Engineer: The target is leucine-rich repeat-containing protein 51 from Teleostei: MYGAPVDLSFKCLSSMTDALTEEPNQGLRPLKRNAEKKFCSRSLRLNNNIITDLSGFNDMVSAFLSEPSQLAWVDLSFNDISHIDPVLVELKELRVLYLHGNSICNLSEVDKLGALPFLHTLTLHGNTMENEGSNRGYVIAALPHLKKLDFSAVTRQERIMAQVWHRHGNLGKNTRKNQDN

The starting minibinder is: PSLPERLVAELEAFAAENDLDAQYRFVYGKIREYEGKDADAVAALNKLVAVLHELNIKRVLGEN

Structure prediction before any mutation:
């Protein structure tokens, strides 16, 4: 039941509404449709567009997918997104979220993703908040079930260190790198 | 030719790689490198992302 991805990558989309007039890119497997012409898919590729926010995300997903609540893999990499919209937290089956190469600058945006029960793979590199090892530690602490961050497995040692760091909040004052360039 | 010769050589070495995480980092790193510079290279790299998706989809969805 894992249909081919709905691939809306590289379409110069500036909004979710723009996606409604596009046909998905041809992929490796044909997209199957239900009786309502909606795609039987659990993965959505929106990478390499110019999307700035997720206004209209629910409407777009409902227009394309036969079972929007089953969406498990969302690729939003290489867009101009600045906030992690709470609409993503409504995707209770979400397992993989790619946000690398966007404009997210507030590390606290990650806290919103903590409510997702099955999210195990996340990317955040190439945003302004990804500038030191303390950012990785923060994310690991905020997302206790995360298995992979930025295409690198979260180790047991990293998780232990992140929990200690988060609990005390200031272990990094003299030993942390804060070289922001 | 649609792909730079250097990229073709790197992709051949990449094909021997068995670490899917390393493969994802490579492909997306190259997309960042060629974006705005070589649209054909980026399009080919995006097709490689689709291949990685297929290789990893069963694990991602938690099915056997």
């Amino acid at each position: 039941m894992y249909g081919a991805p709905v691939d809306l990558s590289f379409k110069c989309l500036s909004s979710m509404t723009d996606a409604l007039t596009e046909e998905p890119n041809q992929g490796l497997r044909p997209l199957k449709r239900n009786a309502e012409k909606k795609f039987c898919s659990r993965s959505l590729r929106l990478n390499n567009n110019i999307i700035t926010d997720l206004s209209g995300f629910n409407d777009m997903v409902s227009a394309f997918l036969s079972e929007p609540s089953q969406l498990a893999w969302v690729d939003l990499s290489f867009n101009d997104i600045s906030h992690i919209d709470p609409v993503l937290v409504e995707l209770k089956e979400l397992r993989v979220l790619y946000l690398h190469g966007n404009s997210i600058c507030n590390l606290s945006e990650v806290d919103k993703l903590g409510a997702l029960p099955f999210l195990h793979t996340l990317t955040l590199h190439g945003n302004t908040m990804e500038n030191e090892g303390s950012n990785r530690g923060y994310v690991i602490a905020a997302l206790p079930h995360l298995k992979k961050l930025d295409f690198s497995a979260v180790t047991r040692q990293e998780r232990i260190m992140a929990q200690v760091w988060h609990r005390h909040g200031n272990l990094g004052k003299n030993t942390r790198k804060n070289q922001d360039n | 030719p649609s792909l730079p010769e250097r990229l073709v050589a790197e992709l051949e070495a990449f094909a021997a790689e068995n670490d899917l995480d390393a493969q994802y980092r490579f492909v997306y790193g190259k997309i960042r490198e060629y974006e705005g510079k070589d649209a054909d290279a980026v399009a080919a790299l995006n097709k490689l992302v689709a291949v990685l998706h297929e290789l990893n989809i069963k694990r991602v969805l938690g099915e056997n």

Analyst: All structures and binding effects here are computed, and only experiments could confirm them.

Engineer: In the binder's third helix, Leu61 rests against target Tyr2 and Arg42. What does Leu61Lys do?

Analyst: Predicted affinity falls, and no reliable pose emerges. A charged tip may suit this patch less well than leucine's hydrocarbon.

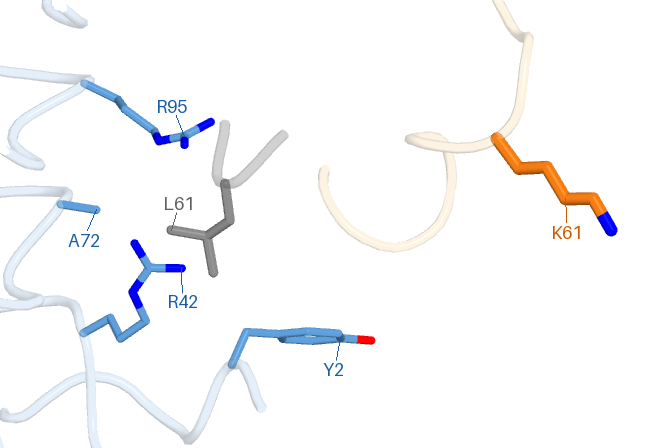
Leu61Lys overlaid on the earlier pose near Tyr2 and Arg42, with the old side chain gray, the new orange and target residues blue. The close-ups each come from a single predicted structure, whose polar contacts are dashed; the description keeps to bonds found in a majority of the models.

Engineer: Neighboring Val60 touches target Trp73 and Val96. What about Val60Gly?

Analyst: It is predicted to impair binding, leaving the placement uncertain. Glycine removes the hydrophobic side chain and may loosen the helix.

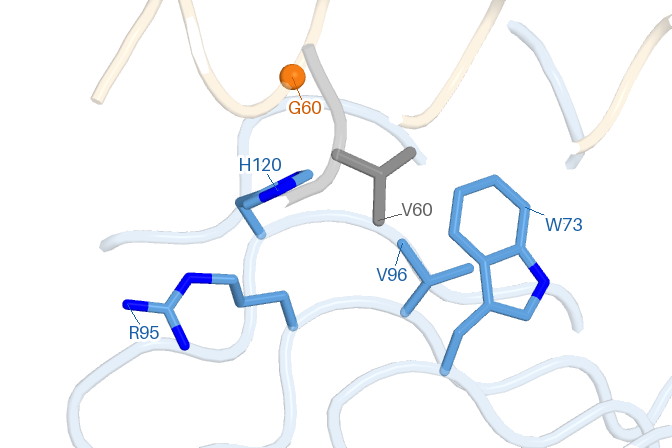
Val60Gly near target Trp73 and Val96.

Engineer: In the second helix, Arg25 lies against target Phe151. How does Arg25Tyr fare?

Analyst: It is predicted to be tolerated. Tyrosine keeps Phe151 and reaches target His125 without evident gain, so the starting design remains the incumbent.

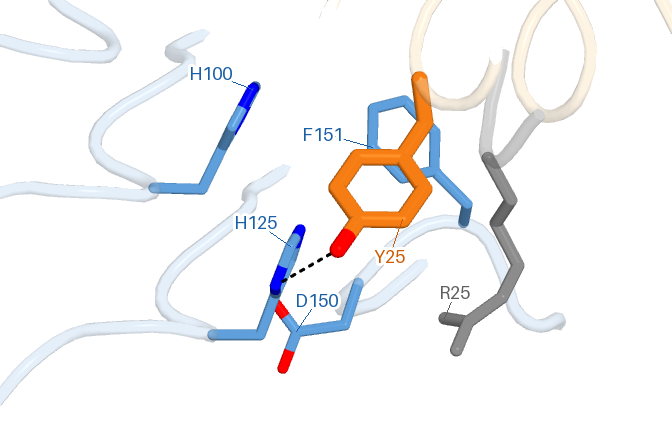
Arg25Tyr near target His125 and Phe151.

Engineer: Asn56, in the third helix, only grazes target Trp73. And Asn56Thr?

Analyst: Predicted affinity holds about level. Threonine settles against Trp73 while binder Tyr24 leaves it, perhaps an even trade. The incumbent stays.

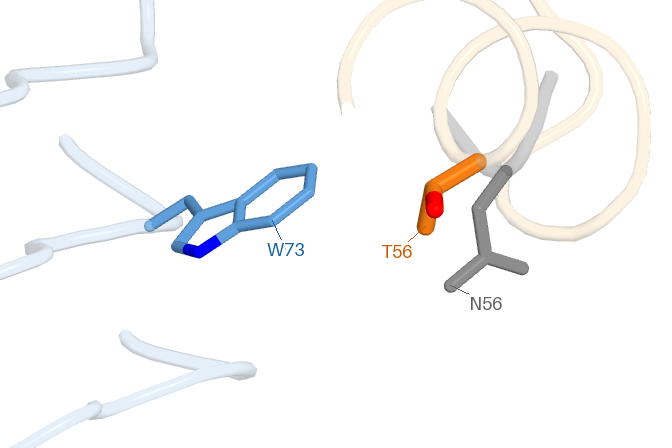
Asn56Thr beside target Trp73.

Engineer: Arg59, a turn along, has no lasting target contact. What happens with Arg59Glu?

Analyst: Predicted affinity rises, making this variant the incumbent. Glutamate forms a salt bridge with target Lys148, and binder Asn56 gains a hydrogen bond to target Tyr98. Reversing the charge near a lysine probably helps.

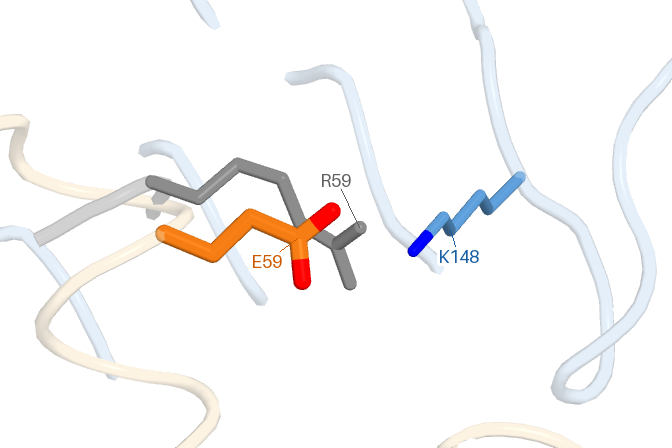
Arg59Glu beside target Lys148.

Engineer: Asp21, in the second helix, also forms a salt bridge with target Lys148 and touches Phe151. What about Asp21Phe?

Analyst: The mutation is predicted to be damaging, with no dependable pose. Phenylalanine cannot pair with lysine's charge, a likely cause.

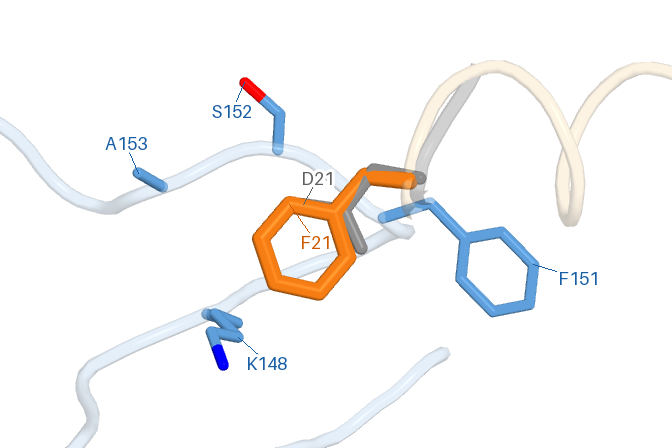
Asp21Phe near target Lys148 and Phe151.

Engineer: Suppose Asp21Asn comes with Arg25Gln, where arginine touches target Phe151 and hydrogen-bonds to its backbone?

Analyst: Together they are predicted to impair binding. Asparagine hydrogen-bonds to target Lys148, and glutamine to the backbones of target Asp150 and Phe151. The missing salt bridge may matter, but the two effects cannot be separated.

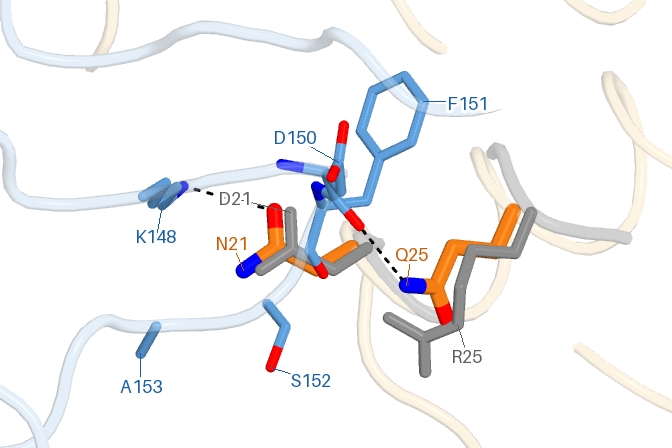
Asp21Asn and Arg25Gln near target Lys148, Asp150 and Phe151.

Engineer: And Asp21Trp alone, at that same Lys148 contact?

Analyst: Predicted affinity falls. Tryptophan lies against target Thr121, Lys148 and Phe151, but the added surface apparently cannot replace the charge pairing.

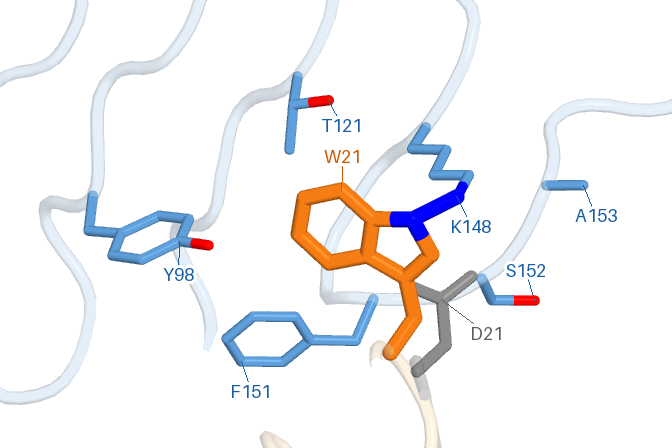
Asp21Trp near target Thr121, Lys148 and Phe151.

Engineer: His53, in the third helix, hydrogen-bonds to target Asp75 and touches Arg45, Trp73 and Tyr98. What does His53Tyr do?

Analyst: It is predicted to be damaging. Tyrosine keeps Trp73 but turns toward target Pro5 and Ser43, hydrogen-bonding to the serine. The larger ring may not fit where histidine reaches Asp75.

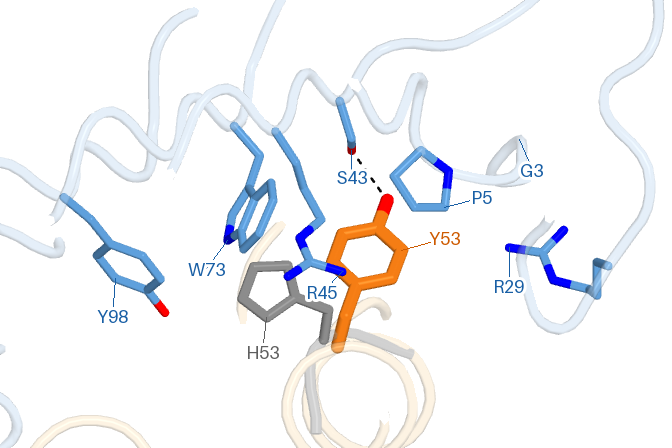
His53Tyr near target Pro5, Ser43 and Trp73.

Engineer: Earlier in that helix, Asn46 touches target Phe10 and hydrogen-bonds to Arg45. How about Asn46Trp?

Analyst: Predicted affinity rises sharply, and this variant becomes the incumbent. Tryptophan gives up the hydrogen bond but spans target Phe10, Asn48 and Phe78, plausibly burying more aromatic surface.

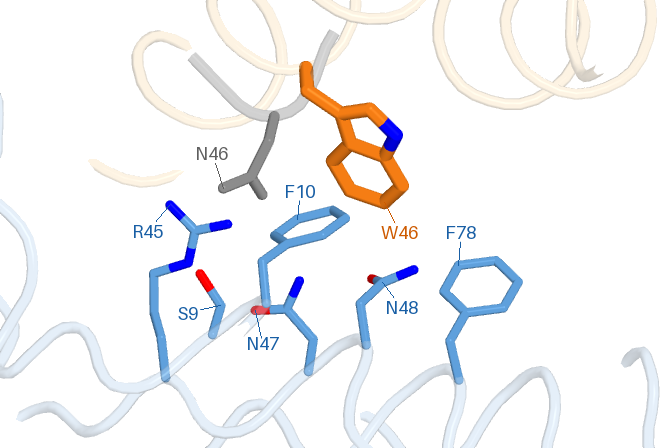
Asn46Trp near target Phe10, Asn48 and Phe78.

Engineer: Tyr28, in the second helix, sits against target Phe78, His100 and Phe151. What about Tyr28Phe?

Analyst: It is predicted to impair binding. Phenylalanine keeps the same partners, so the contacts do not explain it. The hydroxyl, which bonds to target Asp75 in the starting design, may still contribute.

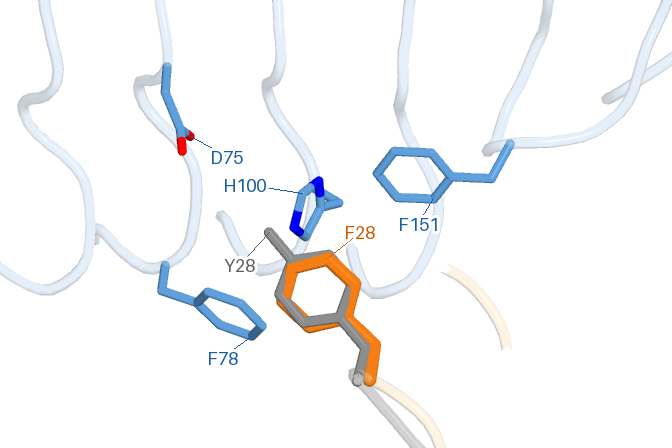
Tyr28Phe near target Asp75, Phe78, His100 and Phe151.

Engineer: Asp21 still pairs with target Lys148. How does Asp21Phe fare in this incumbent?

Analyst: Predicted affinity falls steeply, and the pose is unresolved. Binder Trp46 apparently cannot compensate for losing the acid.

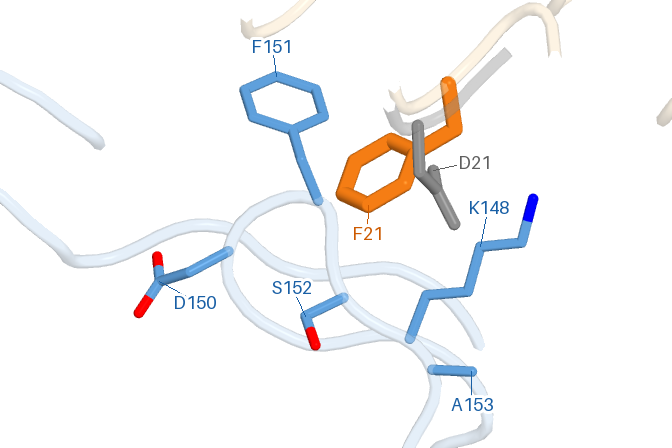
Asp21Phe overlaid on the earlier pose near target Lys148 and Phe151.

Engineer: Tyr24 touches target Phe151, while third-helix Glu54 touches target Leu28 and forms a salt bridge with Arg29. What about Tyr24Arg with Glu54Ala?

Analyst: The pair is predicted to be severely damaging, with no trustworthy pose. An aromatic ring and an acid disappear together, and either loss could be responsible.

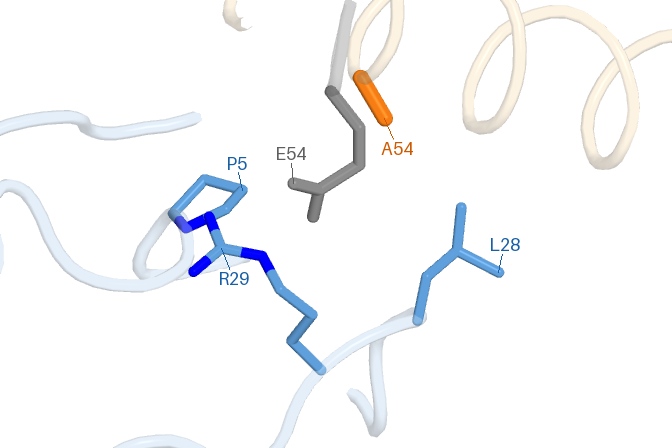
Glu54Ala overlaid on the earlier pose near target Leu28 and Arg29.

Engineer: And Glu54Asp alone, facing the same Leu28 and Arg29?

Analyst: Predicted affinity is essentially unchanged, so the incumbent stays. Aspartate loses Leu28 but keeps the Arg29 salt bridge, suggesting that charge matters more than length.

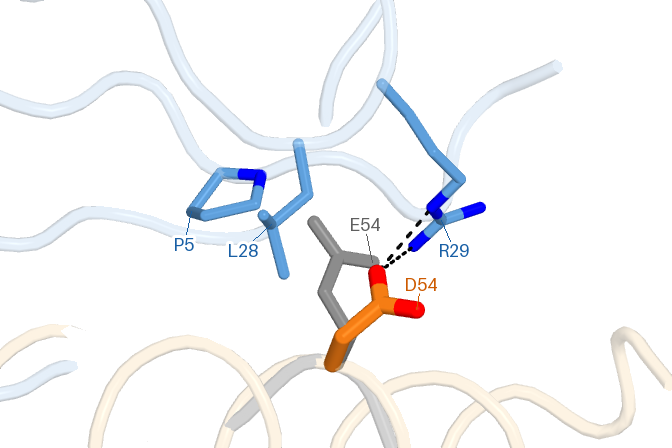
Glu54Asp near target Leu28 and Arg29.

Engineer: What does Glu54Gln do at that salt bridge?

Analyst: It is predicted to impair binding greatly, and no convincing pose remains. Glutamine is about glutamate's size but neutral, which points to target Arg29 needing an acidic partner.

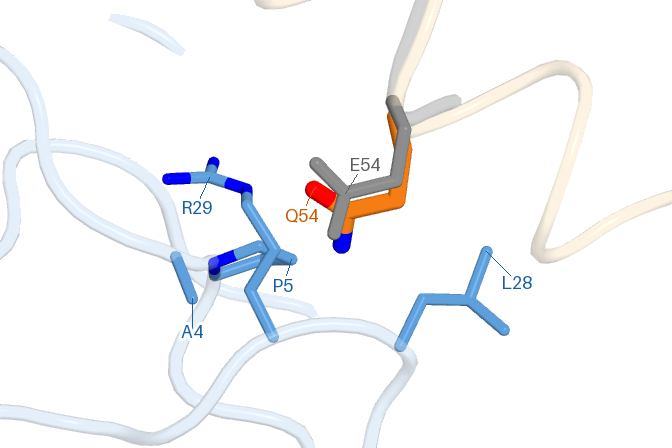
Glu54Gln overlaid on the earlier pose near target Leu28 and Arg29.

Engineer: Trp46 covers target Phe10, Asn48 and Phe78, and Asn56 touches target Trp73 and hydrogen-bonds to Tyr98. What about Trp46Asn with Asn56Asp?

Analyst: The combination is predicted to be advantageous and becomes the incumbent. Asn46 retains only Phe10, while Asp56 hydrogen-bonds to both Trp73 and Tyr98. Restoring Asn46 leaves Asn56Asp as the sole difference from the earlier Arg59Glu incumbent, so aspartate appears responsible, perhaps as a stronger hydrogen-bond acceptor.

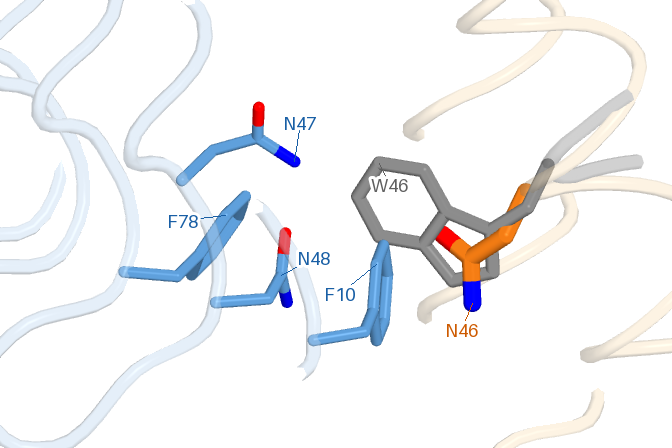
Trp46Asn near target Phe10, Asn48 and Phe78.

Engineer: Ile57, in the third helix, nestles against target Pro5, Ser43 and Trp73. What if Ile57Ala accompanies Asp21Leu, at the Lys148 salt bridge?

Analyst: Predicted affinity falls a long way, and the binder shifts. Leucine touches target Lys148 and Phe151 without pairing charges, and alanine trades isoleucine's partners for target Tyr2. Both mutations may contribute.

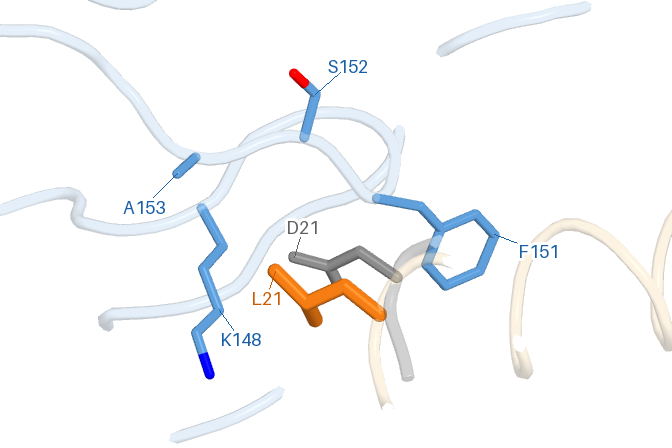
Asp21Leu near target Lys148 and Phe151.

Engineer: His53 now hydrogen-bonds to target Arg45 and Asp75. How does His53Tyr fare with Ile57Asn, at the Pro5, Ser43 and Trp73 patch?

Analyst: They are predicted to be highly damaging, and the pose moves. Tyrosine keeps only target Trp73, asparagine hydrogen-bonds to target Ser43, and binder Asp56 loses Trp73. His53Tyr alone is already unfavorable in the predictions, so asparagine's share is unclear.

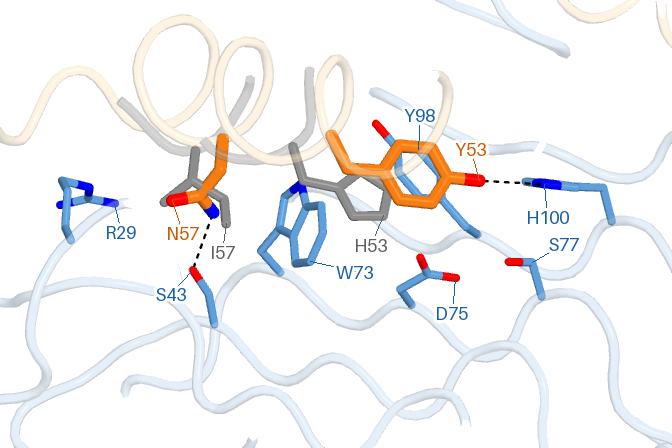
His53Tyr and Ile57Asn near target Ser43, Trp73 and Asp75.

Engineer: Which design comes out best?

Analyst: The one carrying Asn56Asp and Arg59Glu, with a confidently modelled interface and predicted affinity far above the start: PSLPERLVAELEAFAAENDLDAQYRFVYGKIREYEGKDADAVAALNKLVAVLHELDIKEVLGEN

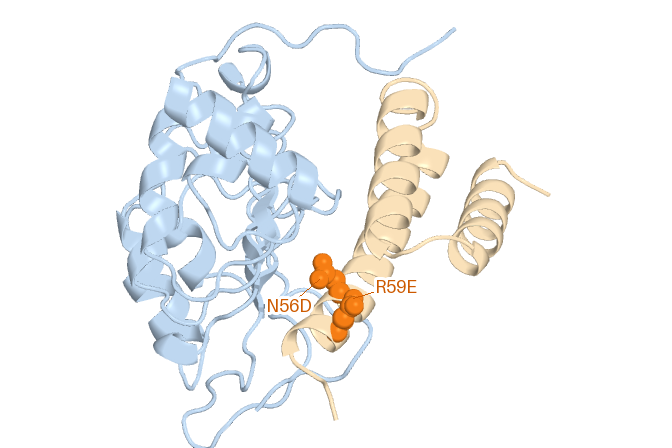
The final complex, with the target pale blue, the binder pale orange and side chains differing from the start as orange spheres.

Engineer: What does this target want from a binder?

Analyst: The predictions favor well-placed acids: Asp21 against target Lys148, glutamate or aspartate at 54 against target Arg29, and Asp56 bonding to target Trp73 and Tyr98. Glutamate is also preferred to arginine at 59, although its salt bridge is not evident in the final model.

They also favor His53 beside target Asp75, Tyr28 with its hydroxyl near target His100, and hydrophobic side chains at 60, against target Val96, and 61, against target Tyr2. Binder Tyr24 and Ile57 seem worth keeping, though neither is changed alone. Position 25 accepts tyrosine, and tryptophan at 46 is predicted to improve binding but is untested alongside Asp56.

The changes to avoid, by these predictions, are neutral residues at 21 or 54, tyrosine at 53, phenylalanine at 28, glycine at 60 and lysine at 61.